# Mutations in an antibody Fv against a MarR-family regulator

The target is a MarR-family DNA-binding transcriptional regulator from Pseudomonadaceae.

Target sequence: MEAFFFGYQAFTAKADEMLARRGLSRVHQRILFFIARHPGLSVSELLGYLGVSKQALSIPLRQLMEMHLTQSVTAEDDKRKRLLGLTAEGAKLERALRREQVKLLQRAFDESGKHAVDGWLAVNKALSGTGHAAE

Starting Fv, numbered sequentially along each chain: VH: EVKLVESGGGLVKPGGSLKLSCTASGITLELYEISWVRQIPEKRLEWVASIDDGDEIDYPDSVKGRFTISRDNVRNILYLQMSSLRSEDTALYYCARLSSFSYWGQGTLVTVSS VL: DIVMTQAAFSNPVTLGTSASISCRSTKSLLDDDDDEYLYWYLQKPGQSPQLLIYQGSKRFSGVPDRFSSSGSGTDFTLRISRVEAEDVGVYYCAQDYDIEVTFGGGTKLEIK

A model of the two together, with the target as the first chain:
């Protein structure tokens, strides 16, 4: 239990520092992540991915737009529909955050060796499969 | 122990095509950013392709549109498909992990000559 | 496109003394989060390059502590104390600040 907790804490630490220096938090990172992976995502679809209320999204999303990290455009086929995207600066930040978390994992993989990495993958696959199969 | 072994180099005429392979052991390639780096005749090193753990692929302008990197995750093999080859593509081609941990193969020689 | 510049030859050194190898980039390699995207490689005769220094000044595992890197931003120096015969080769600086990776032209270490 402690190993999982401290491993996760280490995994998020650098990205949390980068976010905090910009006045941002993990919710902003999650918003940037889903918009990056789904260009043209509607606000409704983003709510679905995040699993949060509209009220919980509105302030963080507005903050990102005010900082020019996200943008929205009116859909061509529905003038009432707003489609989300990252700006160049938003895409740069999202990539930088993800890069730091991946770099930490990869250093841990190298230091631990292939056998340990295979075990870590197997454990995490079992955890995610158990979570999905839970009734 | 990590081992990277390149193969598929050889003599090719200008305008031709060649596919390089990099066979890996001791490392699961899909978990990392892996690159192709070439060393030209004056011993200068040039990065020419990368594919990362999220399947994001990047090339420099010098080869973009002519080279294609790919990875077979089941066989743990990295590929570089080269087309429209030019004499300036003549080099020793390495499969490499660069960043904070560095593994390099021995290289495979590509010679583009009429 | 970030250009990395090195002199082709070091100042010749006597075995057991110190050597210094300089590298200059056209853009600062220090980002807003104080991370530095500078790397040093050694290519010994007939071998593939091997990593010496990563992320500005961190020594790679197994690299002797007589290797160190100093400088910041655009000007960097690799220092080798107590140079040994096995240190002969070409030293490359490299950067991965953005997506593209670029290498310096290499500096050949010369022994008197």
């Amino acid at each position: 239990m402690e190993a999982f907790f401290f491993g996760y804490q280490a995994f998020t630490a650098k990205a949390d520092e980068m976010l905090a220096r910009r006045g941002l938090s993990r919710v902003h990172q999650r918003i940037l992540f889903f918009i990056a992976r789904h260009p043209g995502l509607s606000v409704s679809e983003l709510l679905g991915y995040l699993g949060v209320s509209k009220q919980a999204l509105s302030i963080p999303l507005r903050q990102l737009m005010e900082m020019h990290l996200t943008q929205s455009v009116t859909a061509e086929d529905d003038k009432r529909k707003r489609l989300l995207g990252l700006t160049a600066e938003g895409a740069k930040l999202e990539r930088a955050l993800r890069r730091e978390q991946v770099k930490l994992l990869q250093r841990a993989f190298d230091e631990s060796g292939k056998h340990a990495v295979d075990g870590w993958l197997a454990v995490n696959k079992a955890l995610s499969g158990t979570g999905h199969a839970a009734e | 122990e990590v081992k990277l072994v390149e193969s598929g180099g050889g003599l090719v005429k200008p305008g031709g095509s060649l596919k390089l392979s990099c066979t890996a052991s001791g490392i699961t390639l899909e978990l990392y950013e892996i690159s192709w780096v070439r060393q030209i005749p004056e011993k200068r090193l040039e990065w020419v392709a990368s594919i990362d753990d999220g399947d994001e692929i990047d090339y420099p302008d010098s080869v973009k549109g002519r080279f294609t990197i790919s990875r077979d995750n089941v066989r743990n093999i990295l590929y570089l498909q080269m087309s429209s080859l030019r004499s300036e593509d003549t080099a020793l081609y390495y499969c490499a992990r660069l960043s904070s941990f560095s593994y390099w193969g021995q290289g495979t020689l590509v010679t583009v000559s009429s | 496109d970030i250009v990395m510049t090195q002199a082709a030859f070091s100042n010749p050194v006597t075995l057991g003394t110190s050597a210094s190898i300089s590298c200059r980039s056209t853009k600062s390699l220090l980002d807003d989060d104080d991370d530095e995207y500078l790397y040093w490689y050694l290519q010994k005769p007939g071998q593939s390059p091997q990593l010496l220094i990563y992320q500005g000044s961190k020594r790679f595992s197994g690299v002797p502590d007589r290797f160190s890197s100093s400088g910041s931003g655009t000007d960097f120096t690799l220092r080798i104390s107590r140079v040994e015969a096995e240190d002969v080769g070409v030293y490359y600086c490299a950067q991965d600040y953005d997506i593209e990776v670029t290498f310096g032209g290499g500096t050949k270490l010369e022994i008197k």

None of these antibodies has been made or assayed, and all structures and binding effects are predictions.

## The VH loops around target Gln106

VH Y32L, in CDR-H1, is predicted to weaken binding. The starting tyrosine lies against target Gln106 and Phe109, whereas the mutant cannot be placed reliably on the target. The ring may help seat the loop in this background.

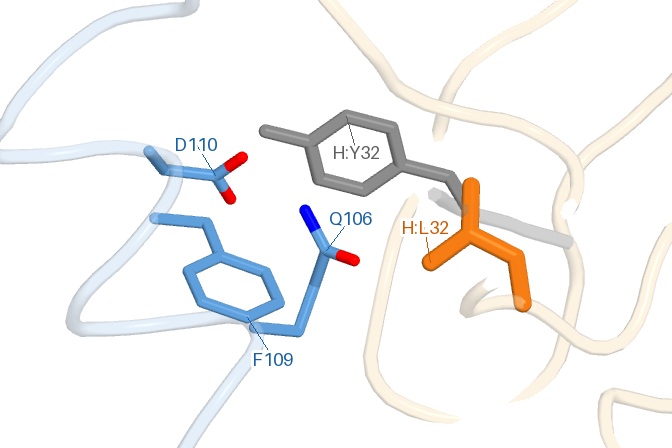
VH Y32L near target Gln106, Phe109 and Asp110, with the old side chain gray, the new one orange and target residues blue. Dashes in these pictures mark polar contacts in a single prediction; the discussion ignores those that don't recur across predictions.

VH F101H + VL Y97Q is predicted to be tolerated, without gain, and is not kept. In CDR-H3, histidine retains the phenylalanine's contact with target Asp110 but loses Arg107. In CDR-L3, a glancing contact with target Arg99 becomes a backbone hydrogen bond, perhaps offsetting that loss.

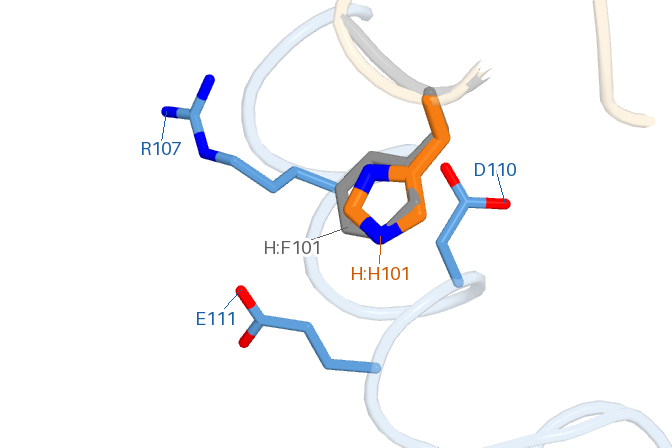
VH F101H with target Arg107, Asp110 and Glu111.

VH D53L + VL Y37F is a poorer predicted binder than the starting design. Originally, VH Asp53 in CDR-H2 grazes target Val102 and Gln106, and VL Tyr37 in CDR-L1 rests on target Arg99. The mutant yields no dependable complex, so neither mutation can be singled out.

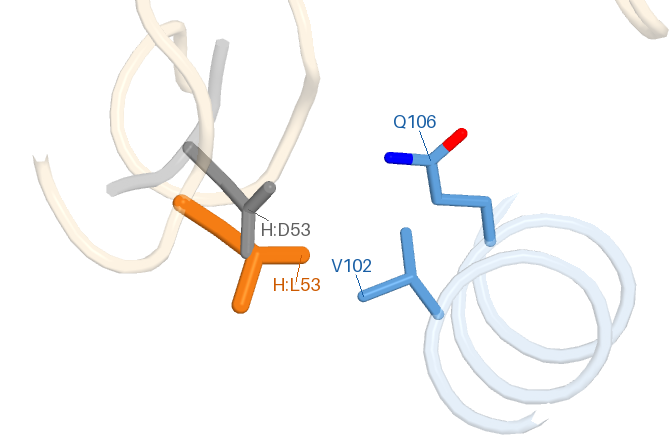
VH D53L beside target Val102 and Gln106.

VH L31E + VL D98E is expected to hurt, and its binding geometry is also uncertain. VH Leu31 in CDR-H1 contacts target Phe109 and Leu121 and makes a backbone hydrogen bond to Gln106, while VL Asp98 has no stable partner. A charge against that hydrophobic patch is a plausible cost.

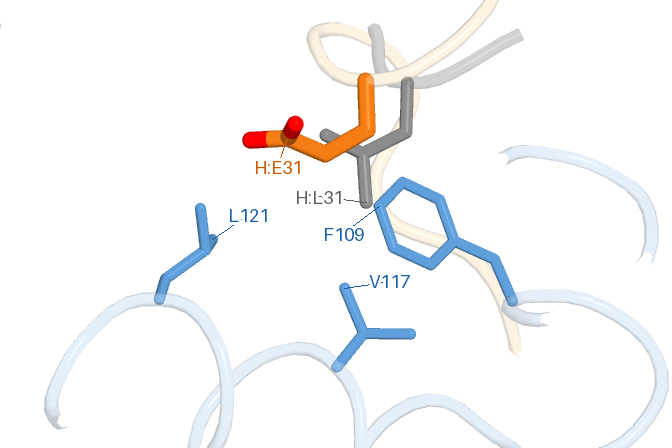
VH L31E with target Phe109, Val117 and Leu121.

## Target Val102 and its charged neighbours

VH E33D + VH S100E is predicted to strengthen binding and becomes the best design so far. VH residue 33 only brushes target Gln106 in either form. In CDR-H3, serine scarcely reaches target Arg107, whereas glutamate forms salt bridges with Lys103 and Arg107. Charge pairing is a likely explanation, although the mutations are not tested separately.

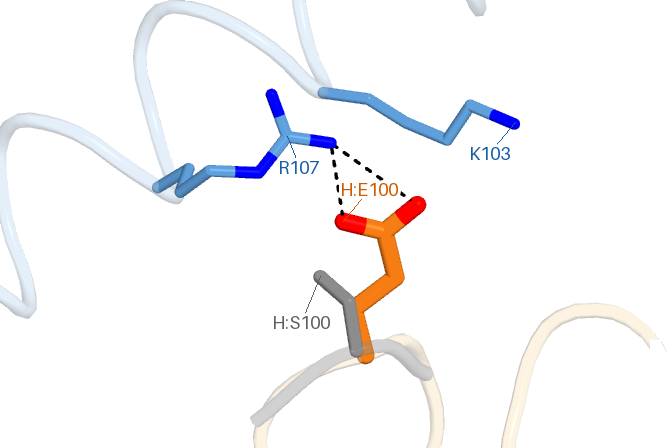
VH S100E with target Lys103 and Arg107.

VH D53I + VL D35N is predicted to bind better, and both mutations are carried forward. Isoleucine replaces a carboxylate against target Val102, giving that nonpolar residue a nonpolar partner. In CDR-L1, asparagine gives up a salt bridge to target Lys14 but turns an acid-to-acid approach with Glu100 into a hydrogen bond. Either change could contribute.

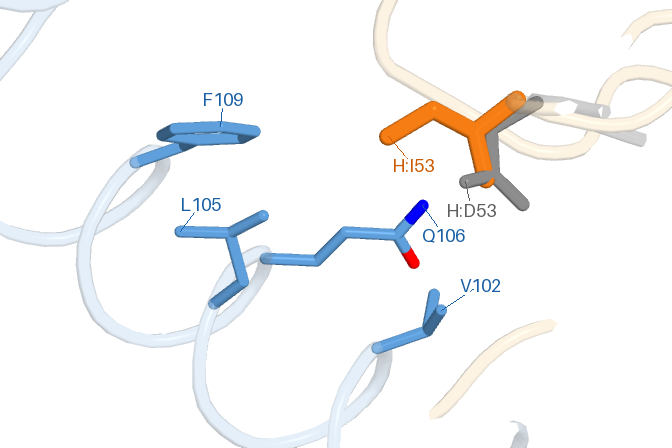
VH D53I near target Val102, Leu105, Gln106 and Phe109.

VH I53L is predicted to be damaging, so isoleucine stays. Both isomers touch target Val102, and VH Tyr32 even gains a hydrogen bond to target Asp110. These contacts do not explain the result, though isoleucine's β-branched shape may fit better.

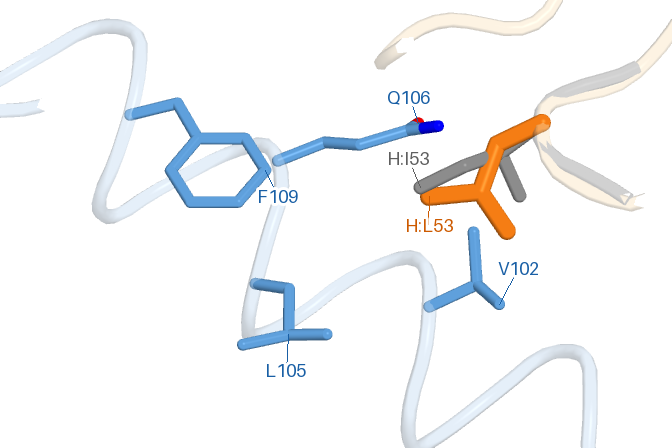
VH I53L near target Val102, Leu105, Gln106 and Phe109.

VH R97K + VH E100W is predicted to bind worse than the best design so far. Lysine preserves the arginine's salt bridge from CDR-H3 to target Asp110. Tryptophan lies against target Lys103 and Arg107 but forfeits the salt bridges, suggesting that bulk cannot replace charge here. Elsewhere, VH Tyr32 gains a hydrogen bond to target Asp110, and VH Thr28 loses one to target Asp118.

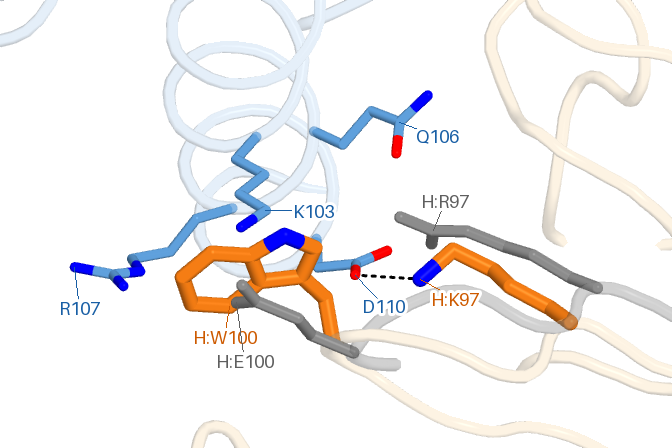
VH R97K + VH E100W with target Lys103, Gln106, Arg107 and Asp110.

VH G54Y + VL Y97L is predicted to be advantageous and is adopted. The CDR-H2 glycine has no lasting contact, whereas tyrosine meets target Phe33, Arg37, Arg98 and Val102 and adds a backbone hydrogen bond to Arg37. VL residue 97 keeps its backbone hydrogen bond to target Arg99. The ring plausibly covers unused surface, but its effect is not isolated.

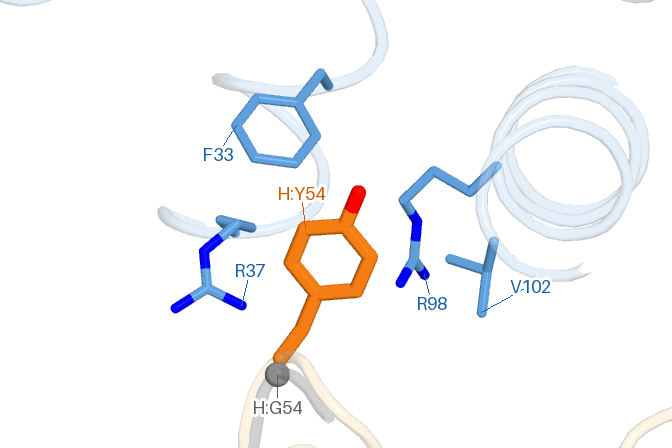
VH G54Y with target Phe33, Arg37, Arg98 and Val102.

VH I53S + VL D96G is predicted to weaken binding and is discarded. Isoleucine sits against target Val102, while the smaller serine only skims Val102 and Gln106. In CDR-L3, glycine keeps the backbone hydrogen bond to target Arg99 but loses the aspartate's salt bridge. Both losses may matter.

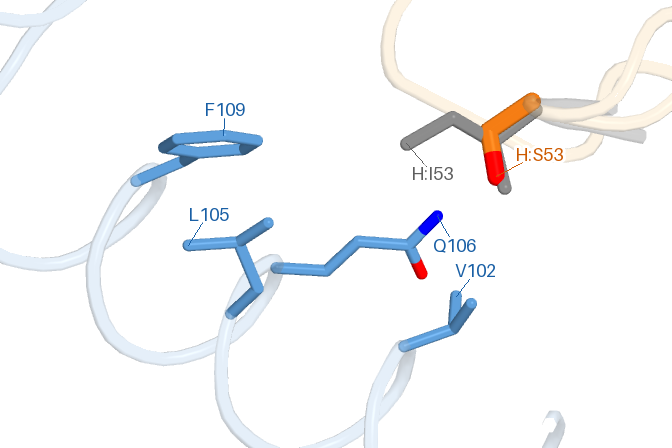
VH I53S near target Val102, Leu105, Gln106 and Phe109.

## CDR-H1 and CDR-H3 around target Phe109 and Asp110

VH F101N + VL N35T leaves predicted binding about the same and is not retained. Asparagine exchanges the ring's contacts with target Gln106 and Arg107 for a hydrogen bond to Asp110, which both side chains touch. The hydrogen bond from VL residue 35 moves from target Glu100 to Lys103. Neighbouring contacts also shift, with salt bridges to target Lys103 and Arg21 lost.

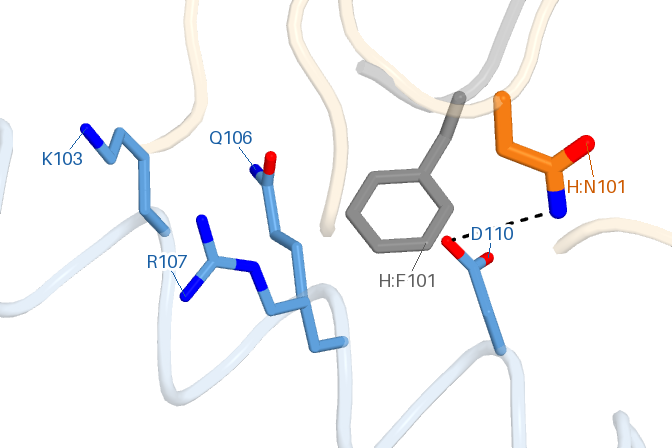
VH F101N with target Lys103, Gln106, Arg107 and Asp110.

VH Y32L + VL I99A is expected to be neutral, and the best design so far stands. Leucine loses target Phe109 and hardly reaches Gln106, while alanine in CDR-L3 largely withdraws from target Arg95. Other contacts are lost too, but new ones, including VH Leu31 with target Trp120, may compensate. The cost of VH Y32L thus appears to depend on the surrounding sequence.

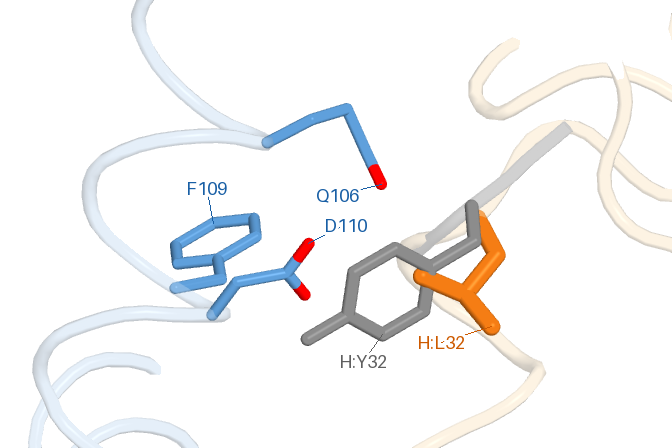
VH Y32L with target Gln106, Phe109 and Asp110.

VH I27E + VH D33N is a poorer predicted binder and is dropped. Both CDR-H1 positions remain marginal, the first near target Lys114 and the second near Val102 and Gln106. The harm may be indirect, since VH Leu31 loses its backbone hydrogen bond to target Gln106.

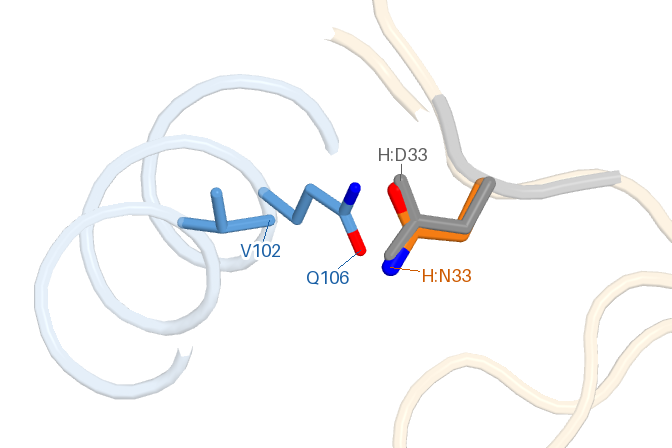
VH D33N beside target Val102 and Gln106.

VH L31V is expected to help and is carried forward. Valine keeps the backbone hydrogen bond to target Gln106 and the contacts with Phe109 and Leu121, and adds Val117. VH Tyr32 gains a hydrogen bond to target Asp110, while VH Tyr54 loses packing against target Arg37. The shorter side chain probably fits the hydrophobic patch more closely.

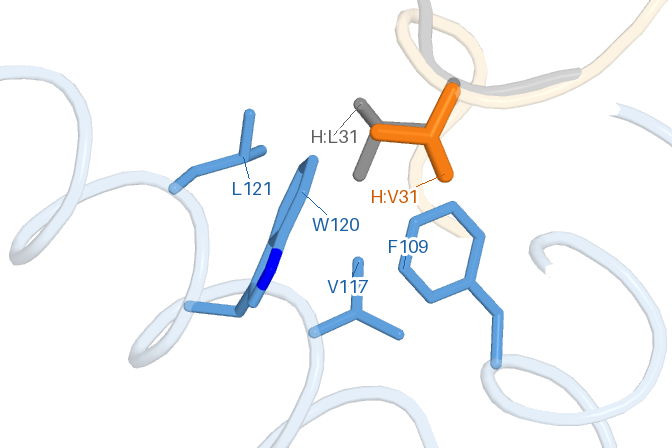
VH L31V with target Phe109, Val117, Trp120 and Leu121.

VH F101M + VL I99S is predicted to make little difference and is not adopted. Methionine contacts target Asp110 as phenylalanine does. Serine loses the isoleucine's contact with target Arg95, and VL Asp32 gains a salt bridge to target Lys92. Both mutated positions appear permissive.

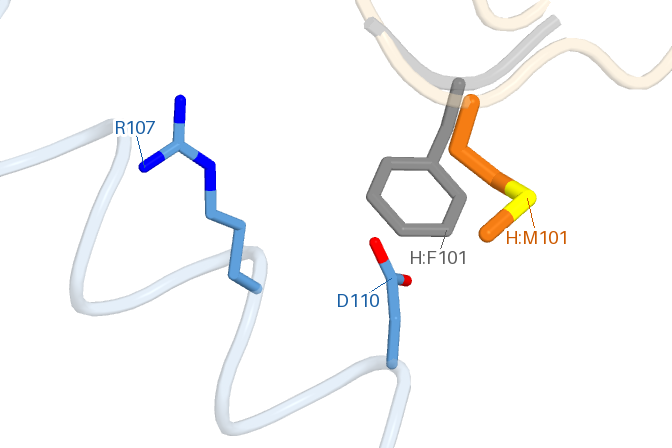
VH F101M with target Arg107 and Asp110.

## The interface as a whole

The best design overall carries VH L31V + E33D + D53I + G54Y + S100E and VL D35N + Y97L. It is a far better predicted binder than the starting Fv, and its interface is modelled with confidence.

Its sequence: VH: EVKLVESGGGLVKPGGSLKLSCTASGITLEVYDISWVRQIPEKRLEWVASIDIYDEIDYPDSVKGRFTISRDNVRNILYLQMSSLRSEDTALYYCARLSEFSYWGQGTLVTVSS VL: DIVMTQAAFSNPVTLGTSASISCRSTKSLLDDDDNEYLYWYLQKPGQSPQLLIYQGSKRFSGVPDRFSSSGSGTDFTLRISRVEAEDVGVYYCAQDLDIEVTFGGGTKLEIK

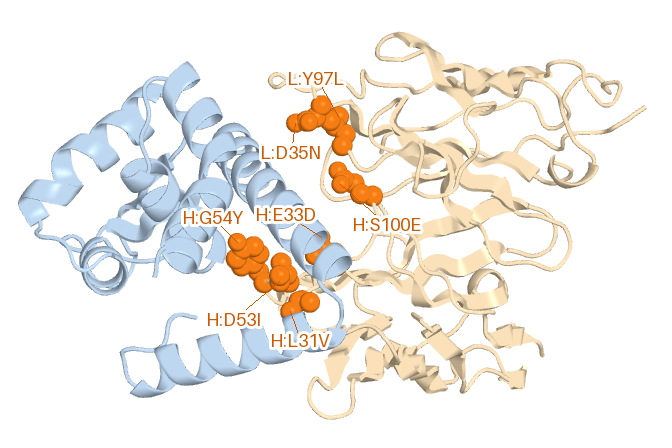
The whole final complex, with the target pale blue, the Fv pale orange and side chains that differ from the start as orange spheres.

The predictions favor β-branched hydrophobic side chains at two sites, each supported by a single mutation: VH Val31 against target Phe109, Val117 and Leu121, and VH Ile53 against target Val102. Paired mutations suggest an aromatic residue at VH 54 toward target Phe33 and Arg98, an acid at VH 100 toward target Lys103 and Arg107, and another at VL 96 toward target Arg99. They also suggest a neutral polar residue at VL 35, near target Glu100.

Salt bridges from VH Glu56 to target Arg98, VH Arg97 to target Asp110, and VL Asp33 to target Arg21 and Arg22 appear in both the starting and final models. VH 101 and VL 99 accept varied side chains, while tyrosine is the safer choice at VH 32. The predictions disfavor leucine at VH 53 and, on the evidence of paired mutations, glutamate at VH 31, serine at VH 53 and removal of the acids at VH 100 or VL 96.